# Substitutions in a nanobody against a VRR-NUC domain-containing protein

The target was a VRR-NUC domain-containing protein: MQIENDIEKYLVRQIKRIGALCYKFTSPGTRGVPDRIILYQGNVFFVELKRPGGKPRKDQLKIIEKFKEQLIPVFVIDSKQGVDMLIYAMQSGIARVMPDMSHKKE

The starting binder was a nanobody (VHH): QLQLVESGGGLVQAGGSLRLSCTASGSVYLMGWFRQGPGKEREFVASIAIGNGTTYYADSVKGRFTISRDNAKNTLYLQMNSLKSEDTAVYYCAAFQETDGFYAKLHWGKGTRVTVSS

In silico complex, binder last:
Amino acid sequence: MQIENDIEKYLVRQIKRIGALCYKFTSPGTRGVPDRIILYQGNVFFVELKRPGGKPRKDQLKIIEKFKEQLIPVFVIDSKQGVDMLIYAMQSGIARVMPDMSHKKE
Amino acid sequence: QLQLVESGGGLVQAGGSLRLSCTASGSVYLMGWFRQGPGKEREFVASIAIGNGTTYYADSVKGRFTISRDNAKNTLYLQMNSLKSEDTAVYYCAAFQETDGFYAKLHWGKGTRVTVSS
């Protein structure tokens, strides 16, 4: 059974193993910013950590929406497997992980 | 709400082959396969990045398994060749998908059983 602290420790360990930086992220005066900022080979990733099955709070969703308006996704991670998949996405060389654009039609 | 639907599992003799499929509803960033053997934790098998097609494999399956995706069908495949008894597991499709229109989260299929008899 996984708890949030175990998932966070695993994230930090796995990020370190690939030579990336993982810092706590805060914005004084602004509630709901993601928990962690990750720096890897010229790219920046934001992570919100939750217990298994957890969802962002409403104040967090408002901030996440603002990040998306700037084309920056926030990753909500609630399992060690979610950490593993994030690592593979980062190592794939994706500068930004965006939704599939194959259905964009105008 | 978001659905990942696997198919293709079954019983196969050692040395044989199977092809698993997973169809995703909605937009995805990254898709992959995990598996869970008896009494074991769910372990990574393979992943593919949607944008550039970059793949990763667990060491235990390199050279035997091939992950691929048909972008037009939003369908993930896992070609499993040279199957061994240790490949026996429930195989789960997993995807990082946009959730609630805002954030990326890992979602799971229900799994498809693969049994490799010796």
């Amino acid at each position: 059974m996984q708890i949030e602290n175990d998932i966070e420790k695993y994230l930090v360990r796995q990020i370190k193993r690939i030579g990336a930086l993982c810092y706590k992220f805060t914005s004084p005066g602004t509630r709901g910013v993601p928990d962690r900022i990750i720096l890897y080979q010229g790219n920046v990733f934001f992570v919100e950590l939750k217990r298994p099955g957890g969802k962002p709070r409403k104040d967090q969703l408002k901030i996440i929406e603002k990040f998306k308006e700037q084309l920056i996704p926030v990753f909500v991670i609630d399992s060690k497997q979610g950490v593993d998949m994030l690592i593979y996405a980062m190592q794939s060389g994706i500068a930004r992980v965006m939704p599939d654009m194959s259905h964009k039609k105008e | 709400q978001l659905q990942l639907v696997e198919s293709g599992g079954g019983l196969v003799q050692a040395g044989g082959s199977l092809r698993l499929s997973c169809t995703a509803s909605g937009s995805v960033y990254l898709m992959g396969w995990f598996r869970q053997g008896p009494g074991k934790e769910r372990e990574f098998v393979a992943s593919i990045a949607i944008g550039n097609g970059t793949t990763y494999y667990a060491d235990s399956v390199k050279g035997r398994f091939t992950i691929s995706r048909d972008n037009a069908k939003n369908t993930l495949y896992l070609q499993m060749n040279s199957l061994k008894s240790e490949d026996t597991a429930v195989y789960y499709c997993a995807a990082f998908q946009e959730t609630d229109g805002f954030y990326a989260k890992l979602h799971w299929g229900k799994g498809t059983r693969v049994t490799v008899s010796s």

The site centred on a target strand, Val74 to Ile77, and a helix carrying Gln81, Met85, Tyr88 and Ser92. A second helical stretch contributed Leu61, Ile64 and Lys68, and a loop added Ile94, Val97 and Met98. Numbering runs sequentially along each chain and follows no antibody scheme.

All structures and binding effects described here were predicted, not measured. Each candidate carried substitutions in the current lead, the best nanobody up to that point.

1. Changing asparagine 52 to phenylalanine and threonine 54 to tyrosine severely impaired predicted binding. The binder's Asn52 had hydrogen-bonded to the backbone of target Ser92, while Thr54 rested against that serine. Two aromatic rings may have been too bulky here, and phenylalanine cannot make that hydrogen bond, but no reliable pose emerged to check either idea.

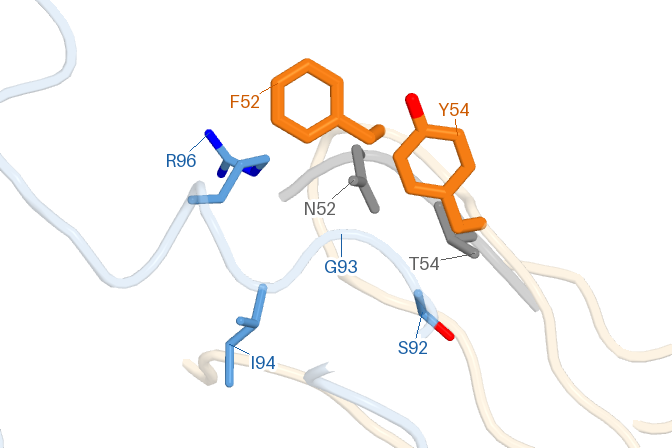
Asn52 to Phe and Thr54 to Tyr near target Ser92, Gly93, Ile94 and Arg96, with old side chains gray, new ones orange and target residues blue. Only one of the repeated predictions is pictured each time, with dashes for its possible hydrogen bonds; a bond that most other predictions lack is treated as absent in the text.

2. With serine 47 changed to lysine and tyrosine 56 to threonine, modelled binding was far weaker than in the current lead. Ser47 had grazed target Met85 and Tyr88, and Tyr56 had covered target Tyr88, Gln91 and Ser92. The candidate could not be placed with confidence, so crowding by lysine and loss of the ring both remained possible causes.

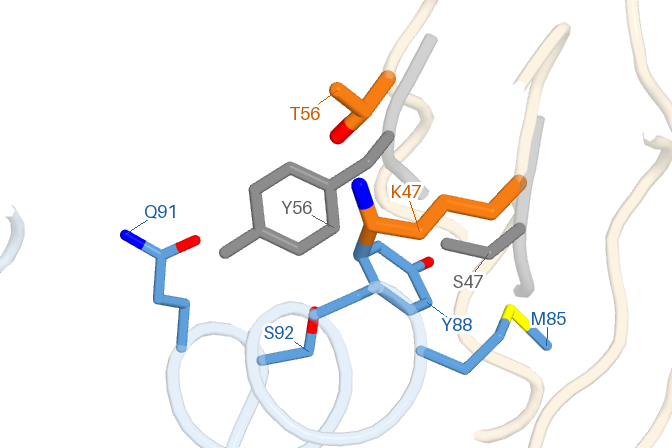
Ser47 to Lys and Tyr56 to Thr, with target Met85, Tyr88, Gln91 and Ser92.

3. The glycine 32 to isoleucine candidate was expected to bind much less tightly. Gly32 had only brushed target Met85, and isoleucine gave no dependable pose. Since this substitution came alone, the likely reading is that there was little room for a branched side chain.

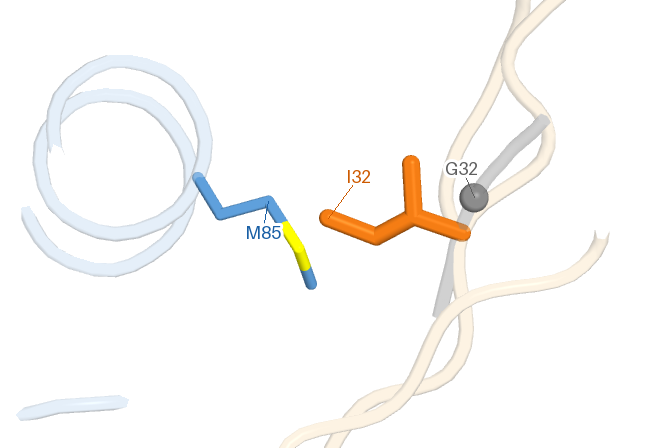
Gly32 to Ile beside target Met85.

4. For predicted binding, alanine 104 to isoleucine was highly beneficial. The residue kept its backbone hydrogen bonds to target Val74 and Val76 and its contact with Phe75, and now also reached Pro73. With the backbone already paired to the strand, the larger side chain probably buried more nonpolar surface at little cost. This candidate became the current lead.

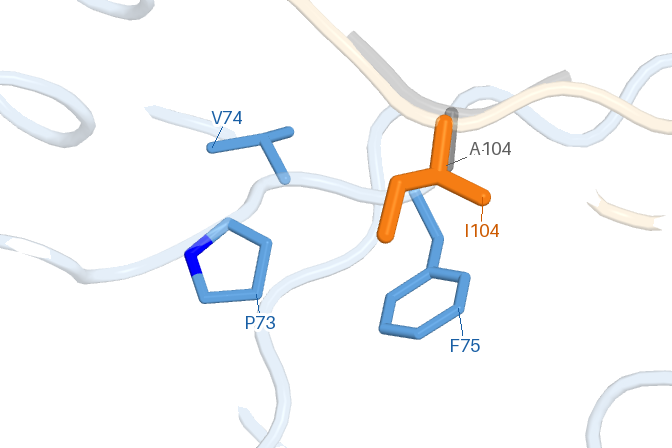
Ala104 to Ile, with target Pro73, Val74 and Phe75.

5. Taking threonine 54 to arginine and phenylalanine 96 to leucine left computed affinity about the same. Arg54 lay against target Ser92, as threonine had. Phe96 had touched target Phe75, Ile77, Met85 and Leu86, whereas leucine reached only Met85. The salt bridge from binder Lys105 to target Asp78 also disappeared, so the contacts suggested a penalty that never showed. Neither substitution was kept.

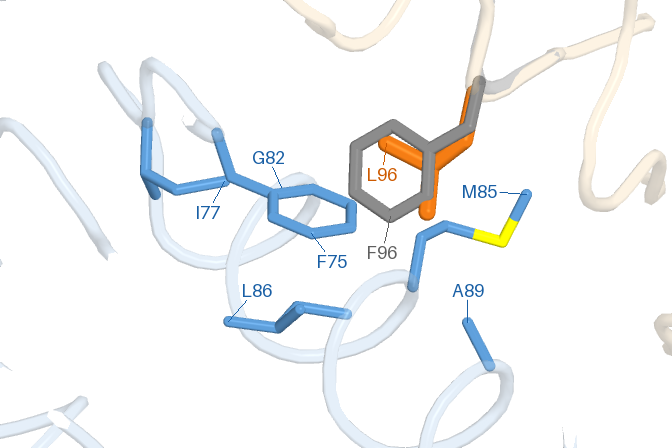
Phe96 to Leu among target Phe75, Ile77, Gly82, Met85, Leu86 and Ala89.

6. Glycine 32 to phenylalanine, paired with tyrosine 56 to tryptophan, impaired modelled binding. Phe32 pressed on target Met85, and the pose shifted, carrying residue 56 from target Tyr88 and Gln91 over to Ser92, Gly93 and Ile94. New contacts formed elsewhere, but binder Leu30 lost target Met85, and binder Phe34 and Arg42 lost target Gln81. Bulk at position 32 may have pushed the nanobody out of register.

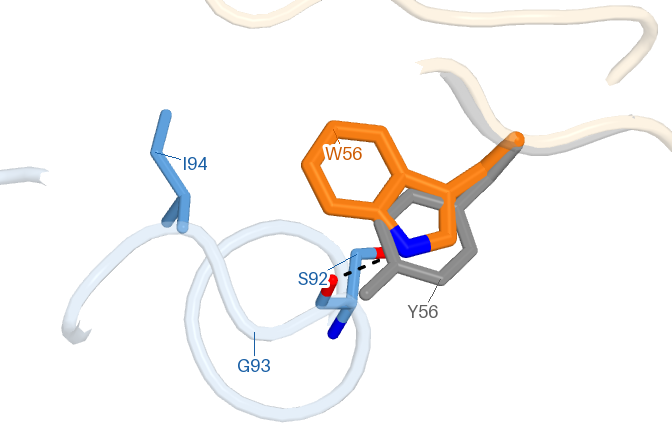
Tyr56 to Trp near target Ser92, Gly93 and Ile94, with the old binder superposed on the new pose.

7. In the tyrosine 56 to asparagine candidate, predicted binding was about as strong as in the current lead. Asparagine still touched target Tyr88 but gave up the packing and backbone hydrogen bond with Gln91, while binder Tyr29 picked up target Met98 and Pro99. The ring at 56 therefore seemed dispensable, although the lead retained it.

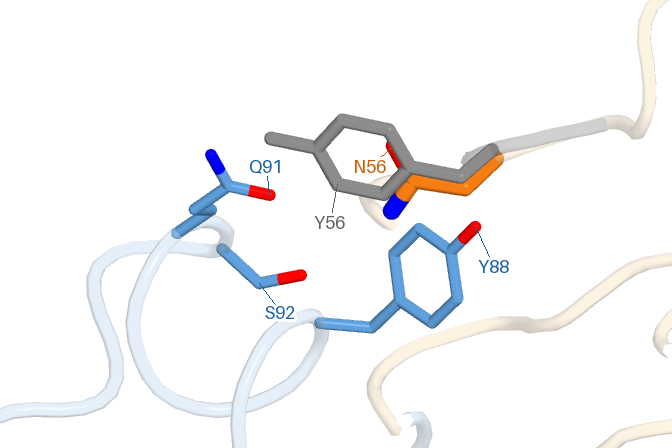
Tyr56 to Asn, with target Tyr88, Gln91 and Ser92.

8. The candidate with leucine 30 to asparagine and serine 47 to arginine was expected to bind far less tightly. Leu30 had sat on target Met85 and Ala89, and Ser47 at the edge of target Met85 and Tyr88. No convincing pose was found. An amide and a long charged side chain could each be poor partners for this largely hydrophobic helix face.

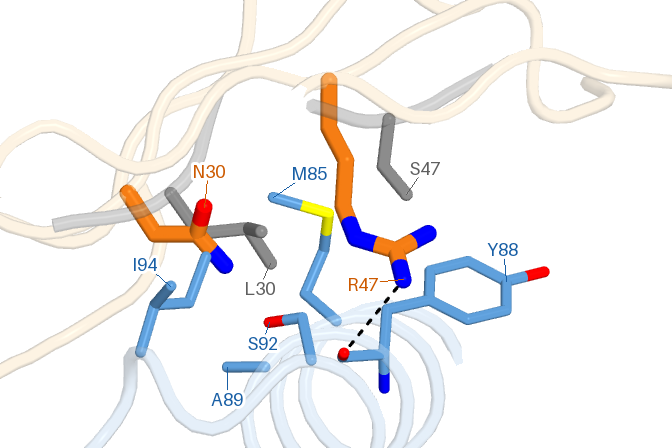
Leu30 to Asn and Ser47 to Arg, with target Met85, Tyr88, Ala89, Ser92 and Ile94.

9. Together, serine 47 to aspartate and glutamate 98 to arginine were detrimental to computed binding. Glu98 had formed a salt bridge with target Lys68, and arginine put a like charge there instead. Asp47 brought a carboxylate against target Met85 and Tyr88, and binder Lys105 lost its bridge to target Asp78. Both repulsion and charge burial may have contributed.

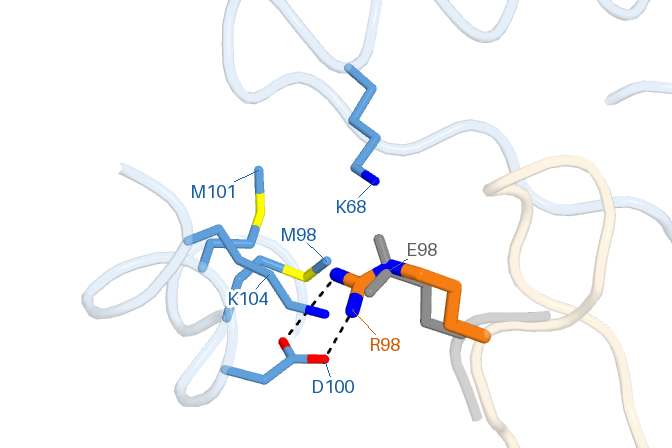
Glu98 to Arg, with target Lys68, Met98, Asp100, Met101 and Lys104.

10. Changing threonine 54 to isoleucine and glutamine 97 to alanine raised predicted affinity. Residue 54 stayed on target Ser92, and residue 97 had no persistent target contact before or after. Binder Tyr29 gained target Met98, while binder Lys105 lost its bridge to target Asp78. These contacts did not explain the gain or show which substitution produced it. Both entered the current lead.

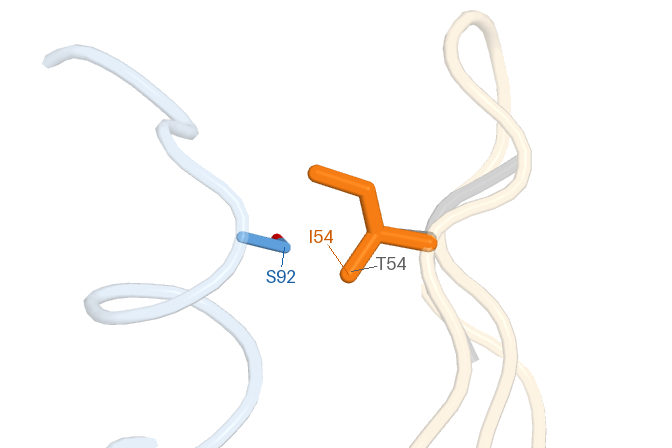
Thr54 to Ile beside target Ser92.

11. Phenylalanine 96 to leucine, now on its own, hardly moved modelled binding. The ring had spanned target Phe75, Ile77, Met85, Leu86 and Ala89. Leucine kept only Met85, and binder Leu106 gained target Gly82. A smaller hydrophobic residue apparently sufficed, a reminder that extensive contacts need not make a side chain irreplaceable. Phe96 stayed in the lead.

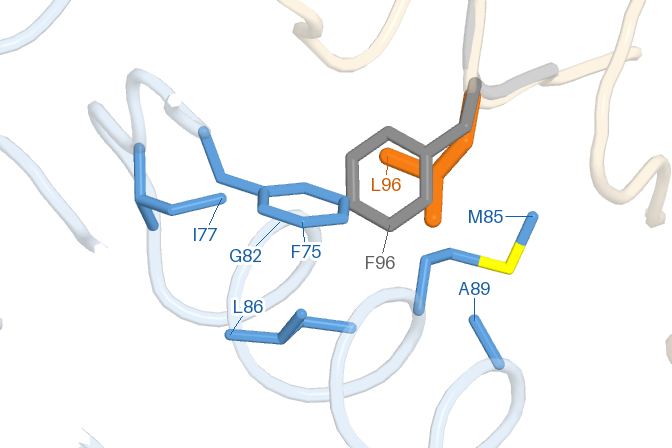
Phe96 to Leu, with target Phe75, Ile77, Gly82, Met85, Leu86 and Ala89.

12. With serine 47 changed to tryptophan, predicted binding was far weaker than in the current lead. The indole lay against target Met85 and Tyr88, which serine had scarcely reached, so lost contact was not the explanation. More likely, the large ring fitted only with strain, or the serine had a local role that other side chains could not fill.

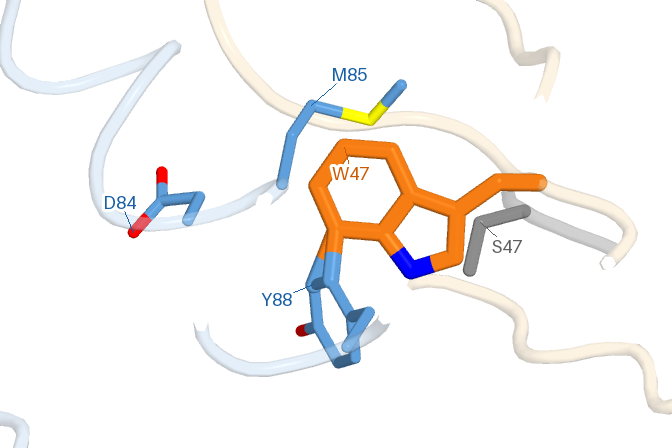
Ser47 to Trp near target Asp84, Met85 and Tyr88.

13. The candidate combining tyrosine 29 to lysine with tyrosine 56 to tryptophan was expected to bind less tightly. Residue 29 traded packing against target Met98 for a hydrogen bond to its backbone and contact with Val97. Trp56 kept target Tyr88 and Gln91 and added Ser92. Nothing in these contacts clearly accounted for the decline.

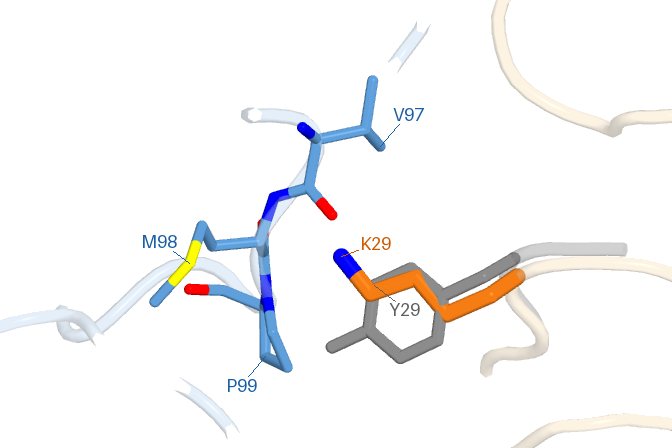
Tyr29 to Lys, with target Val97, Met98 and Pro99.

14. For computed binding, leucine 30 to isoleucine with threonine 99 to aspartate was neutral. Ile30 met the same target residues as leucine, namely Met85, Tyr88, Ala89 and Ile94, and neither residue at 99 engaged the target consistently. Preserving hydrophobic character at 30 was probably enough. The lead was unchanged.

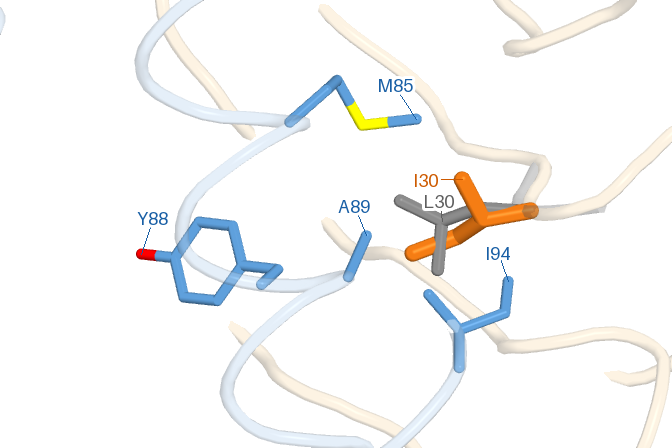
Leu30 to Ile among target Met85, Tyr88, Ala89 and Ile94.

15. Taking tyrosine 56 to serine and tyrosine 103 to serine sharply lowered predicted affinity. Tyr103 had nestled among target Pro56, Leu61, Ile64 and Val76, of which serine reached only Ile64. The binder's Ser56 kept target Tyr88 but lost Gln91. Because asparagine had been tolerated at 56, the uncovered hydrophobic patch at 103 was the likelier cause, though that substitution was never tested alone.

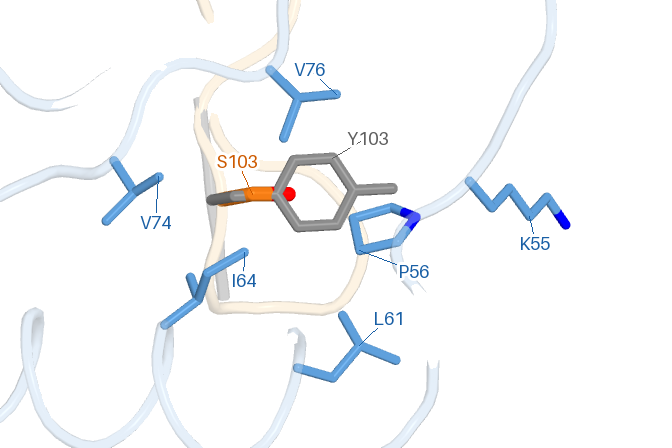
Tyr103 to Ser, with target Lys55, Pro56, Leu61, Ile64, Val74 and Val76.

16. Isoleucine 50 to valine, together with phenylalanine 102 to glycine, improved modelled binding. Residue 50 had no lasting target contact in either form. Phe102 had leaned on target Glu65, whereas glycine merely skimmed Ile64 and Lys68, and binder Gly101 lost its backbone hydrogen bond to target Lys68. The contacts left the gain unexplained, although glycine may have let the loop relax. Both substitutions were carried into the current lead.

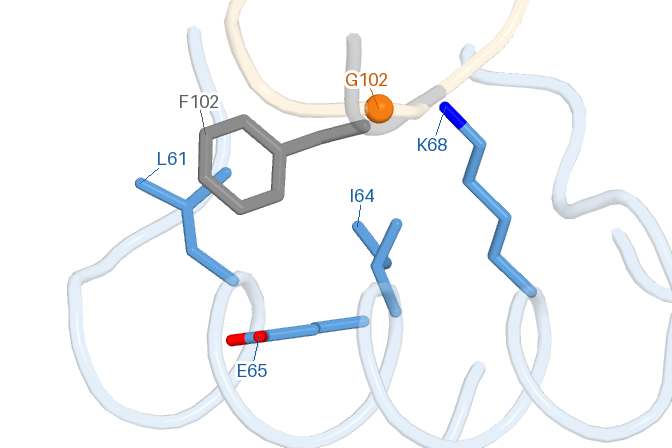
Phe102 to Gly near target Leu61, Ile64, Glu65 and Lys68.

17. With glycine 32 changed to arginine and phenylalanine 96 to tyrosine, predicted binding was much weaker than in the current lead. There was no trustworthy pose to inspect. Arginine may have crowded target Met85, in line with the other substitutions at 32. Tyrosine could also have brought a hydroxyl into the nonpolar target surface around Phe75, Ile77 and Leu86.

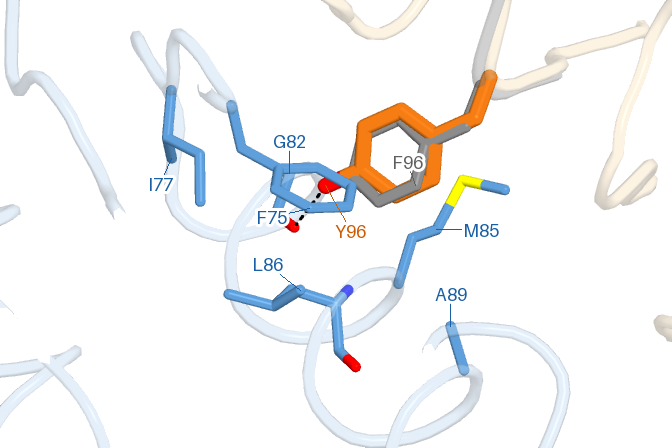
Phe96 to Tyr, with target Phe75, Ile77, Gly82, Met85, Leu86 and Ala89.

18. The candidate carrying glutamate 98 to tyrosine and isoleucine 104 to glutamine was expected to bind less tightly. Tyr98 touched target Lys68 and Val97 but could not form the salt bridge. Gln104 preserved the backbone pairing and the contact with target Phe75 but lost Pro73, which isoleucine had gained. Either loss could have mattered.

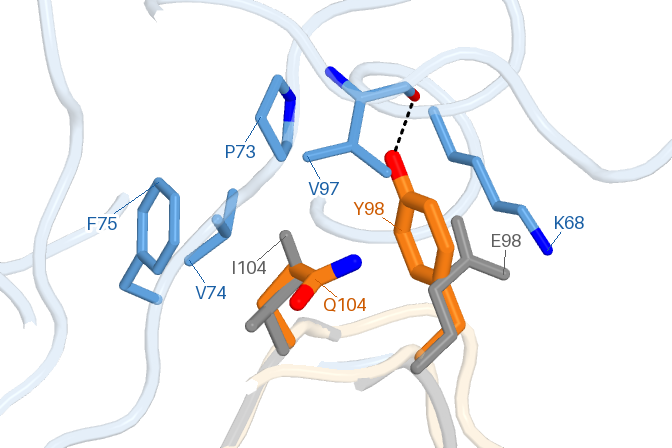
Glu98 to Tyr and Ile104 to Gln, with target Lys68, Pro73, Val74, Phe75 and Val97.

19. Glycine 32 to valine with glutamate 98 to methionine was strongly detrimental to computed binding. Val32 bore on target Met85, while Met98 of the binder gave up the bridge to target Lys68 and found no stable partner. Binder Ile104 gained contact with target Met98, but this apparently did not offset the added bulk, the missing charge or both.

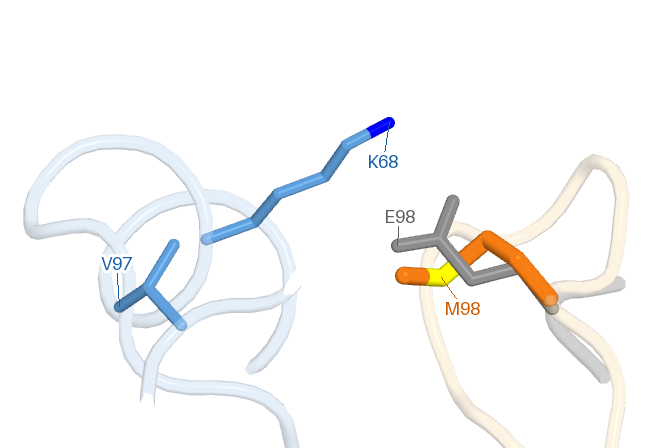
Glu98 to Met near target Lys68 and Val97.

The best design overall was candidate 16: QLQLVESGGGLVQAGGSLRLSCTASGSVYLMGWFRQGPGKEREFVASIAVGNGITYYADSVKGRFTISRDNAKNTLYLQMNSLKSEDTAVYYCAAFAETDGGYIKLHWGKGTRVTVSS

It carried Val50, Ile54, Ala97, Gly102 and Ile104, and was predicted to bind far better than the starting nanobody, with a confidently modelled interface.

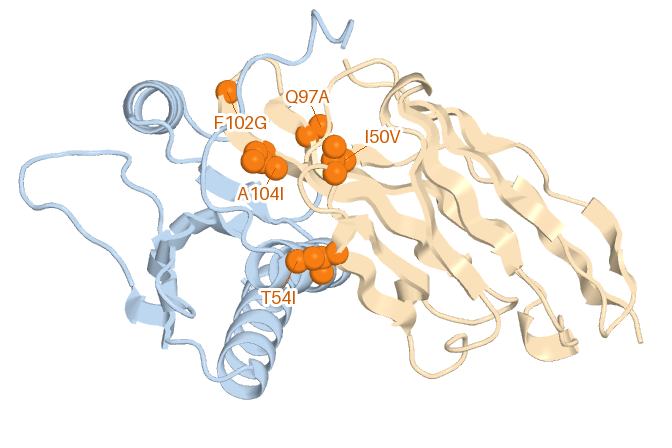
The final complex, with the target pale blue, the binder pale orange and the side chains that differ from the start as orange spheres.

Against this target, the predictions favored a binder that pairs its backbone with the strand at Val74 and Val76 and covers the neighbouring hydrophobic surface. The clearest gain came from isoleucine at binder position 104, reaching target Pro73 and Phe75. Paired substitutions, which are weaker evidence, supported keeping an aromatic residue at 103, leucine or isoleucine at 30, and glutamate at 98 opposite target Lys68. Binder position 96 accepted phenylalanine or leucine, and 56 accepted tyrosine or asparagine. Ile54 with Ala97, and Val50 with Gly102, were favored as pairs.

The predictions also favored keeping the binder's Gly32 and Ser47 small beside target Met85, since every candidate that enlarged either one fared worse, even where it gained contact. The things to avoid were bulk or charge at those two positions, a positive charge facing target Lys68, and probably polar replacements at binder positions 30, 103 and 104.